Student: The target is the heme-binding protein from Cloacibacillus porcorum.

Target sequence: MAINLEKALQIMTRARLASEKMGVLMSFAIFNDKQDLILFMRMDGSSGESVRLAQLKALTCLKLCENTDNLAYLVNKENGVLRGIRYDNAISLIGGGKLICDNGTIIGAIGVSGGSETQDIEVAAAALVS

Starting minibinder: SLSPRQLILADEAEAIYKDDMRPVEELFKSVDYDSDLPALREIREKATDATLKYIRAVLKIVRSN

Co-folded model of the target and the binder:
Amino acid sequence: MAINLEKALQIMTRARLASEKMGVLMSFAIFNDKQDLILFMRMDGSSGESVRLAQLKALTCLKLCENTDNLAYLVNKENGVLRGIRYDNAISLIGGGKLICDNGTIIGAIGVSGGSETQDIEVAAAALVS
Amino acid sequence: SLSPRQLILADEAEAIYKDDMRPVEELFKSVDYDSDLPALREIREKATDATLKYIRAVLKIVRSN
Repeated sequence: MAINLEKALQIMTRARLASEKMGVLMSFAIFNDKQDLILFMRMDGSSGESVRLAQLKALTCLKLCENTDNLAYLVNKENGVLRGIRYDNAISLIGGGKLICDNGTIIGAIGVSGGSETQDIEVAAAALVS
Repeated sequence: SLSPRQLILADEAEAIYKDDMRPVEELFKSVDYDSDLPALREIREKATDATLKYIRAVLKIVRSN
């Protein structure tokens, strides 16, 4: 079962409210489990870099079936296990990407970018609270 | 300390690093282009494929507990 627009709008509303409460300008991207973009949202004034990174974070989650903060943790813990990643520009191992699941099944992913890594993680988590 | 299964998975991840990641690193050292040439695009695709393959191998170790 893939995420649809109605569910994506609900998630994006929570993401925007969390970002606003935090006082940070962000970009948000939701992809379905087939890596199709379902919804993209950019707050006025968020950086142009956040537009690309939000999408990369969501896509990375889907390609690796894992949240990007867990992937980032593994890079730091394994001490350069993933050193070759700098030659790639199609994935992002920065926190703020989270899988969207329904009963243990991946239905999509959200990517959040524009704040610090910690802020992006917190907003992505708040967006998926149900 | 790693379990016997984790040791096998670690050997597999190391092999992927040596066989897939290292060749990509060497290719980038030998190509110093600033443009989006077709050869660089192919090398970048190989880099993405190798990186995903390696990360998946590492994730198997983490998830094998």

Tutor: Every structure here is computed rather than measured, as is every gain, loss or lack of change.

Student: What does Y17E do, in the binder's first helix?

Tutor: It is predicted to diminish binding sharply. Tyr17 only grazes the target's Val81, and the mutant cannot be placed reliably on the target. So light a contact does not explain so large a loss.

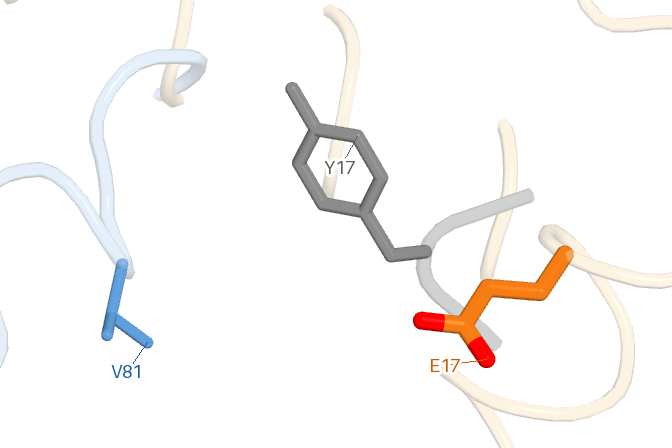
Y17E overlaid on the earlier design's pose, with the old side chain gray, the new one orange and target Val81 blue. In every panel, a dashed line is a polar contact in that particular model; the discussion ignores those that don't recur across predictions.

Student: And L52F, in the second helix?

Tutor: The edit is predicted to be strongly deleterious. Leu52 rests against the target's Lys63 and Leu64, while the mutant has no dependable pose. An aromatic ring may be too bulky here.

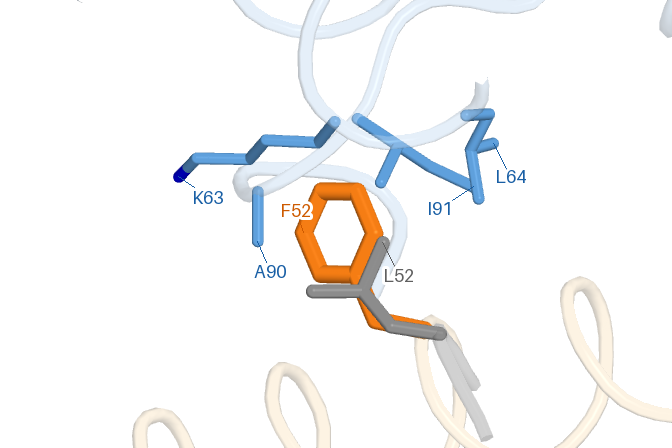
L52F with target Lys63, Leu64, Ala90 and Ile91.

Student: What about Y54I, on the same helix?

Tutor: It is predicted to be neutral, so the starting design remains our template, the best so far. Tyr54 lies against target Val81; isoleucine keeps that contact and adds Gly80. The ring seems dispensable in this setting.

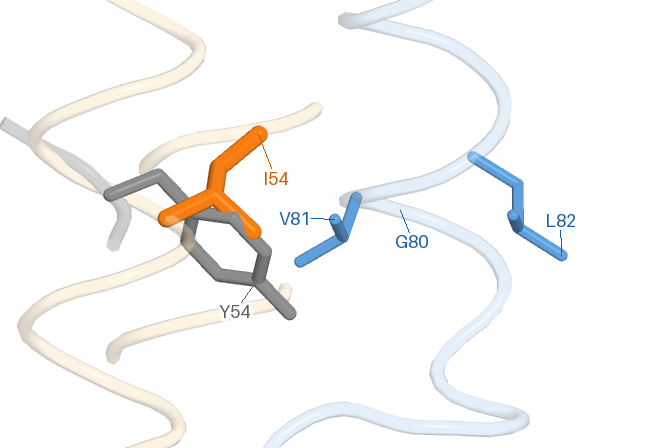
Y54I beside target Gly80, Val81 and Leu82.

Student: How does L59N fare, farther along?

Tutor: A large drop in binding is predicted. Leu59 meets target Leu71, and with asparagine the binder's placement becomes uncertain. A small polar amide probably makes a poor partner for that greasy surface.

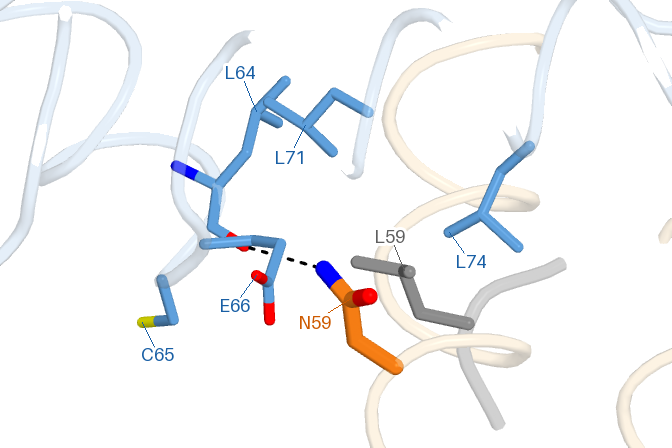
L59N with target Leu64, Cys65, Glu66, Leu71 and Leu74.

Student: And R56V, a turn back?

Tutor: This is predicted to diminish binding. Arg56 hydrogen-bonds to the backbone of target Lys63. Valine's side chain cannot donate such a bond, which may be why the mutant lacks a convincing pose.

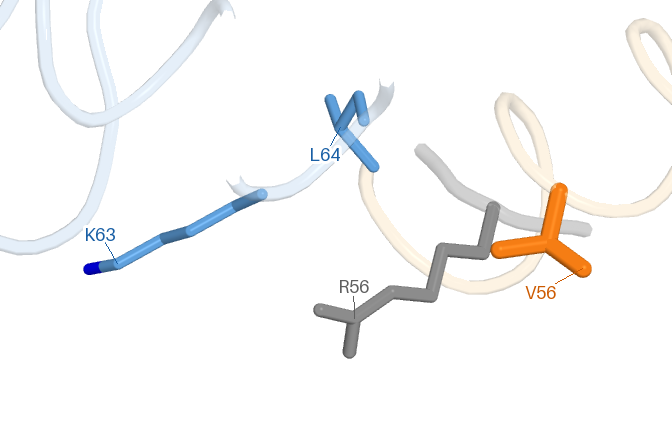
R56V near target Lys63 and Leu64.

Student: What happens next door with I55F?

Tutor: Predicted binding falls steeply. Ile55 sits against target Leu64, and no trustworthy arrangement emerges with phenylalanine. Both are hydrophobic, so size or shape is the likely problem.

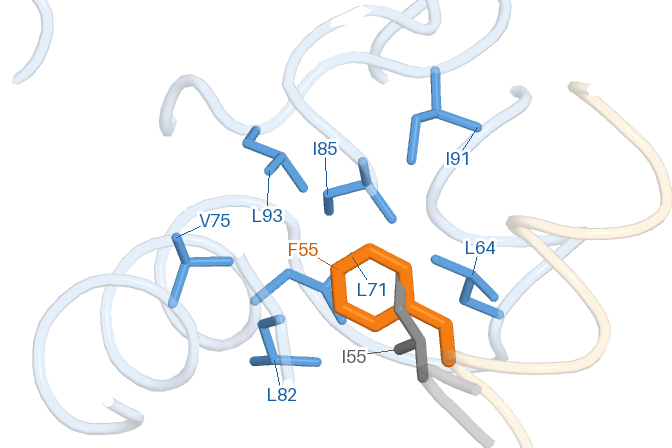
I55F among target Leu64, Leu82, Ile85, Ile91 and Leu93.

Student: What about T48V, earlier in that helix?

Tutor: It is predicted to be deleterious. Thr48 touches and hydrogen-bonds to target Asp88, whereas the mutant's pose is unresolved. Valine is similar in size but has no hydroxyl, suggesting that the hydrogen bond matters.

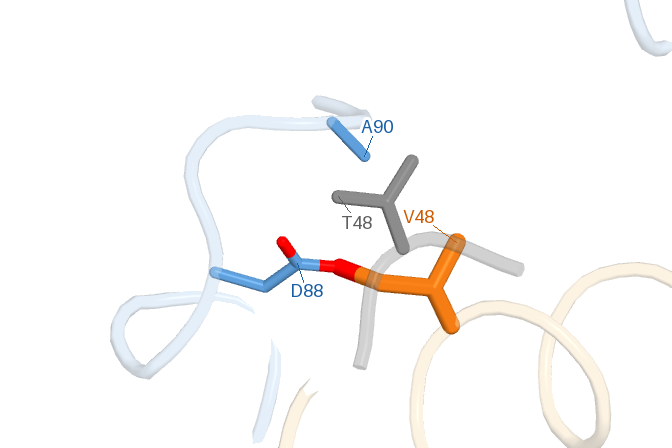
T48V beside target Asp88 and Ala90.

Student: Back at position 59, what does L59Y do?

Tutor: The predicted effect is neutral, and the template stays. Tyr59 keeps target Leu71, reaches Leu74 and hydrogen-bonds to Glu66. However, the pose shifts, and binder Arg63 loses its bonds to target Cys65 and Glu66, so gains and losses may cancel. Unlike asparagine, tyrosine offers a broad nonpolar face.

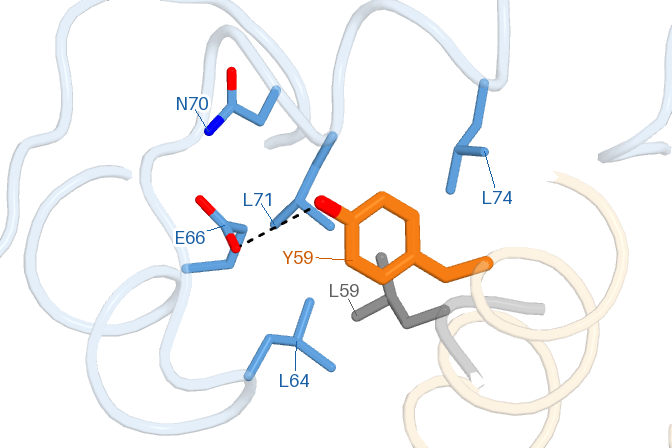
L59Y with target Leu64, Glu66, Asn70, Leu71 and Leu74.

Student: And Y17S, in the first helix?

Tutor: Serine is predicted to diminish binding, and it leaves the pose in doubt. Again, Tyr17's faint touch on target Val81 hardly explains it. As glutamate also fares badly, the ring may have a role these contacts miss.

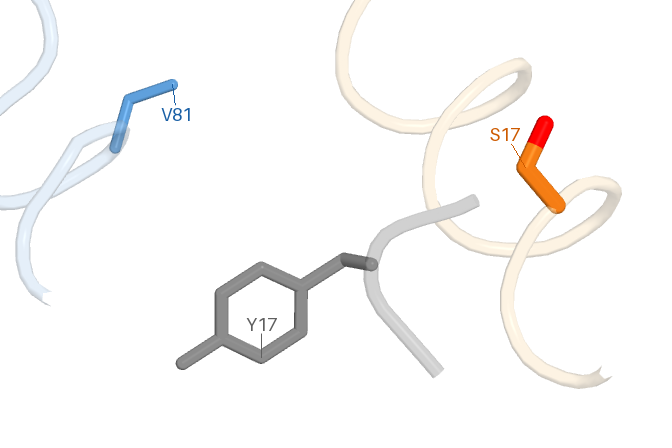
Y17S overlaid on the earlier design's pose, near target Val81.

Student: What about V62L, near the end of the second helix?

Tutor: It is predicted to boost binding greatly, and this mutant becomes the template. Both side chains contact target Leu74, but leucine's longer reach may fit better. Elsewhere, binder Tyr17 and Tyr54 gain target Ile85, and binder Leu2 replaces Tyr54 in packing against Val81, while binder Phe28 leaves target Tyr87. The benefit could partly reflect this wider repacking.

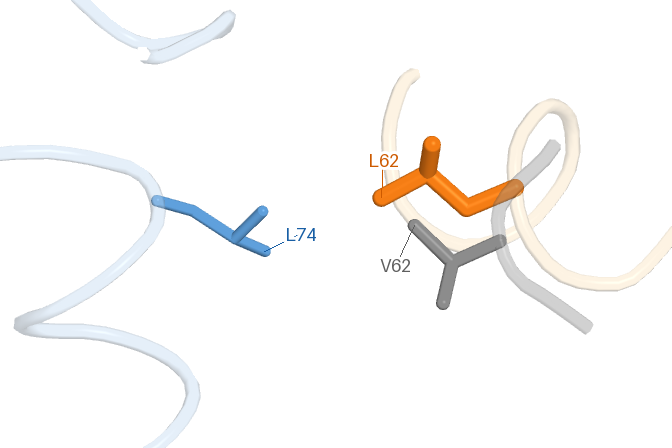
V62L beside target Leu74.

Student: How does E25D fare, in the first helix?

Tutor: The edit is predicted to be beneficial and is carried forward. In the current template, Glu25 forms a salt bridge with target Arg86, and aspartate preserves it. Binder Glu14 also comes to rest against target Arg83. Perhaps the shorter acid holds the bridge with less flexibility to lose.

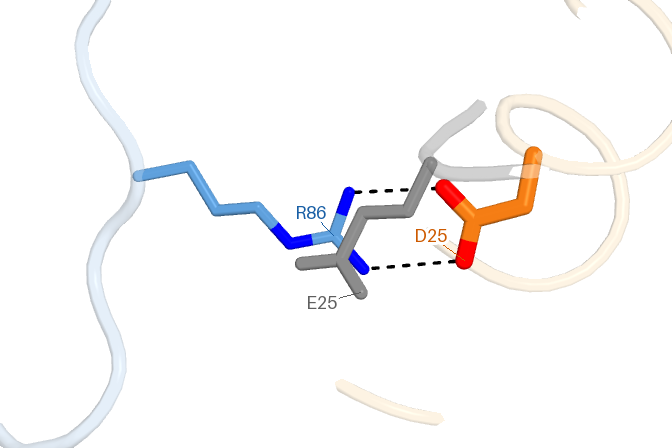
E25D beside target Arg86.

Student: And L52I, in the second helix?

Tutor: Predicted binding is essentially unchanged, so leucine stays. Isoleucine covers the same target residues, Lys63 and Leu64. Set beside phenylalanine's result, this suggests a space suited to a medium aliphatic side chain.

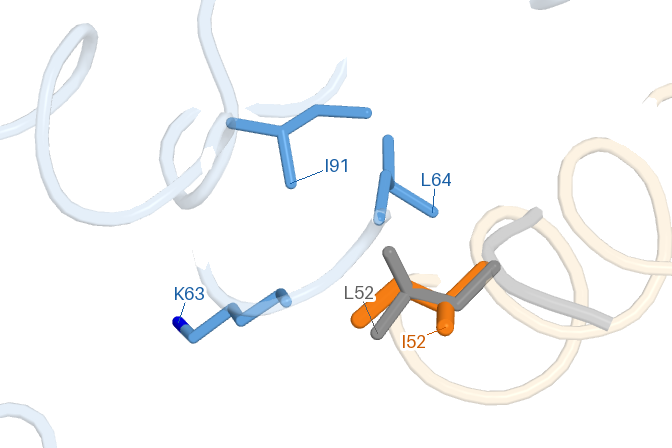
L52I with target Lys63, Leu64 and Ile91.

Student: What does I55T do, a turn along?

Tutor: It is predicted to be severely deleterious. In this template, Ile55 nestles among the target's Leu64, Leu82, Ile85 and Leu93, and the mutant yields no reliable complex. Threonine is probably too small and polar for a pocket that phenylalanine may overfill.

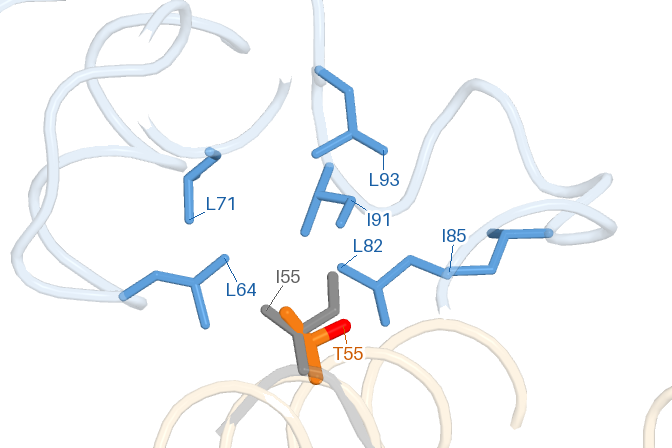
I55T among target Leu64, Leu82, Ile85 and Leu93.

Student: What about E14Q, in the first helix?

Tutor: This is predicted to boost binding, and it joins the template. Glu14 has a salt bridge with target Arg83. Gln14 gives up the charge but stays against that arginine, hydrogen-bonding to both its side chain and its backbone. An amide can donate as well as accept, which may suit this spot. Binder Tyr33 also gains a hydrogen bond to target Asn89, and binder Thr48 and Thr51 pick up target Ile91.

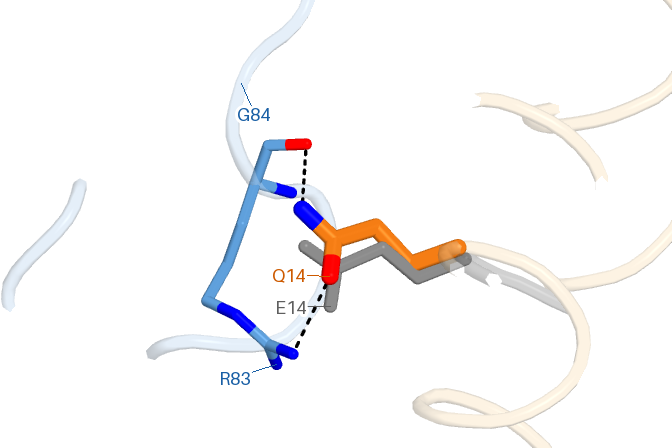
E14Q with target Arg83 and Gly84.

Student: And D11N, a turn earlier?

Tutor: A neutral effect is predicted, so Asp11 is retained. Its salt bridge with target Arg83 becomes a hydrogen bond from asparagine, which apparently serves about as well.

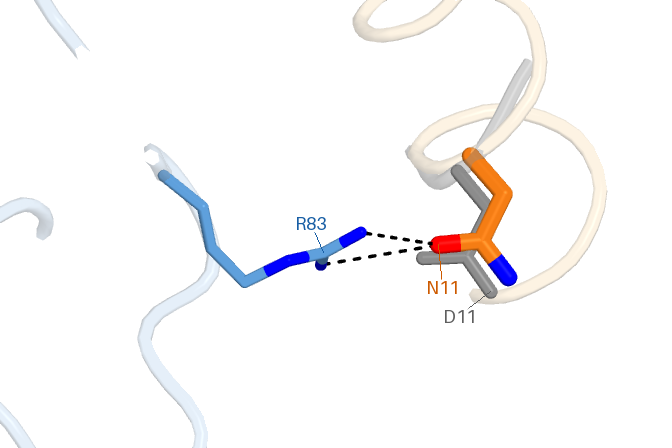
D11N beside target Arg83.

Student: What happens with Y33P, in the loop between the helices?

Tutor: Binding is predicted to diminish drastically. Tyr33 leans on target Tyr87 and Asn89 and hydrogen-bonds to the latter's side chain and backbone. The mutant has no well-defined pose. Proline lacks the aromatic ring and hydroxyl, and might also distort the loop.

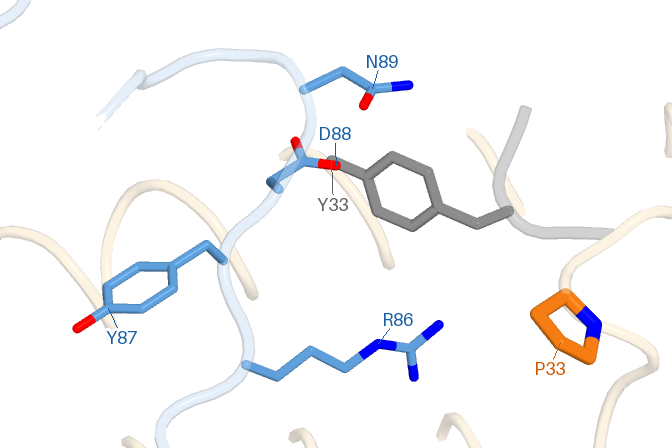
Y33P with target Arg86, Tyr87, Asp88 and Asn89.

Student: How about T48Y, in the second helix?

Tutor: It is predicted to be deleterious. Tyr48 keeps target Ile91 and reaches Lys63 and Ala90, but forfeits threonine's hydrogen bonds to Asp88. Binder Tyr33 also loses its hold on target Tyr87 and the Asn89 backbone. As with valine, losing the small hydroxyl-bearing partner for Asp88 is a plausible cause.

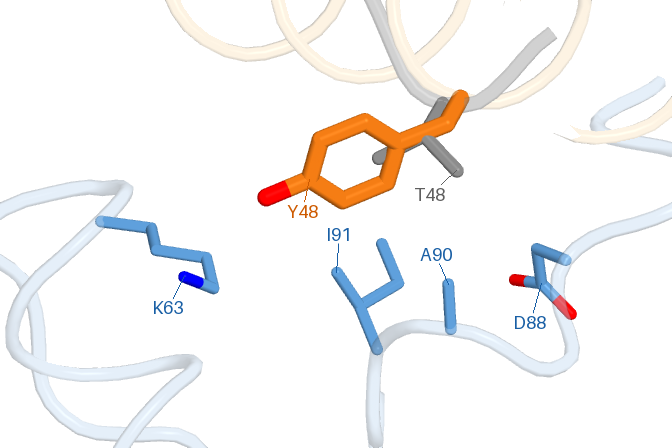
T48Y with target Lys63, Asp88, Ala90 and Ile91.

Student: And D11A, in the first helix?

Tutor: Alanine is predicted to diminish binding greatly. It cannot replace Asp11's salt bridge with target Arg83, and the binder's position becomes unclear. Since asparagine is tolerated, a polar partner seems to matter more than the charge itself.

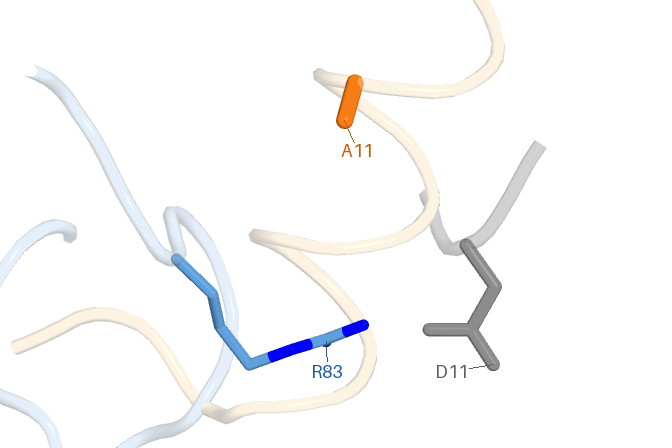
D11A overlaid on the earlier design's pose, near target Arg83.

Student: Which design comes out best overall?

Tutor: The one carrying V62L, E25D and E14Q. It is predicted to bind far better than the start, and its interface is modelled with confidence.

Its sequence: SLSPRQLILADEAQAIYKDDMRPVDELFKSVDYDSDLPALREIREKATDATLKYIRAVLKILRSN

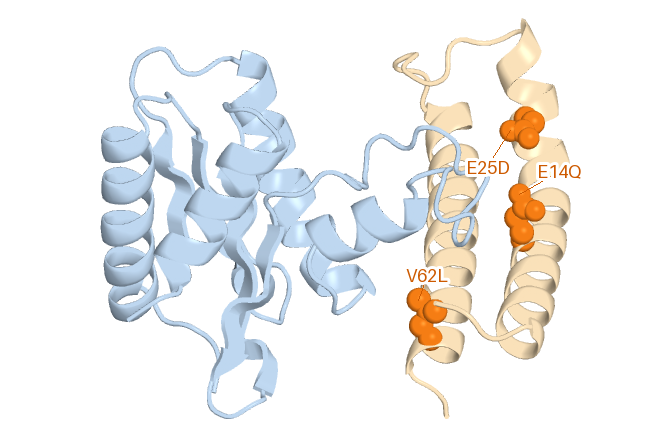
The final complex, with the target pale blue, the binder pale orange and the side chains changed by E14Q, E25D and V62L as orange spheres.

Student: So what does this target want from a binder?

Tutor: The predictions favor well-fitted hydrophobic side chains along the binder's second helix. That means leucine or isoleucine at 52 against target Lys63 and Leu64, isoleucine at 55 in the pocket around Leu82 and Ile85, leucine or tyrosine at 59 against Leu71, and leucine at 62 against Leu74.

Around that core, they favor specific polar partners. Aspartate or asparagine at binder position 11 and glutamine at 14 engage target Arg83, and aspartate at 25 pairs with target Arg86. The binder's Tyr33, Thr48 and Arg56 hydrogen-bond to the target's Asn89, Asp88 and Lys63 backbone, respectively. Binder Tyr17, which ends up against target Ile85 and bonded to the Arg86 backbone, is also worth keeping.

They disfavor phenylalanine at 52 or 55, small polar residues at 55 or 59, glutamate or serine at 17, and edits that remove the polar bonds made at 11, 33, 48 or 56.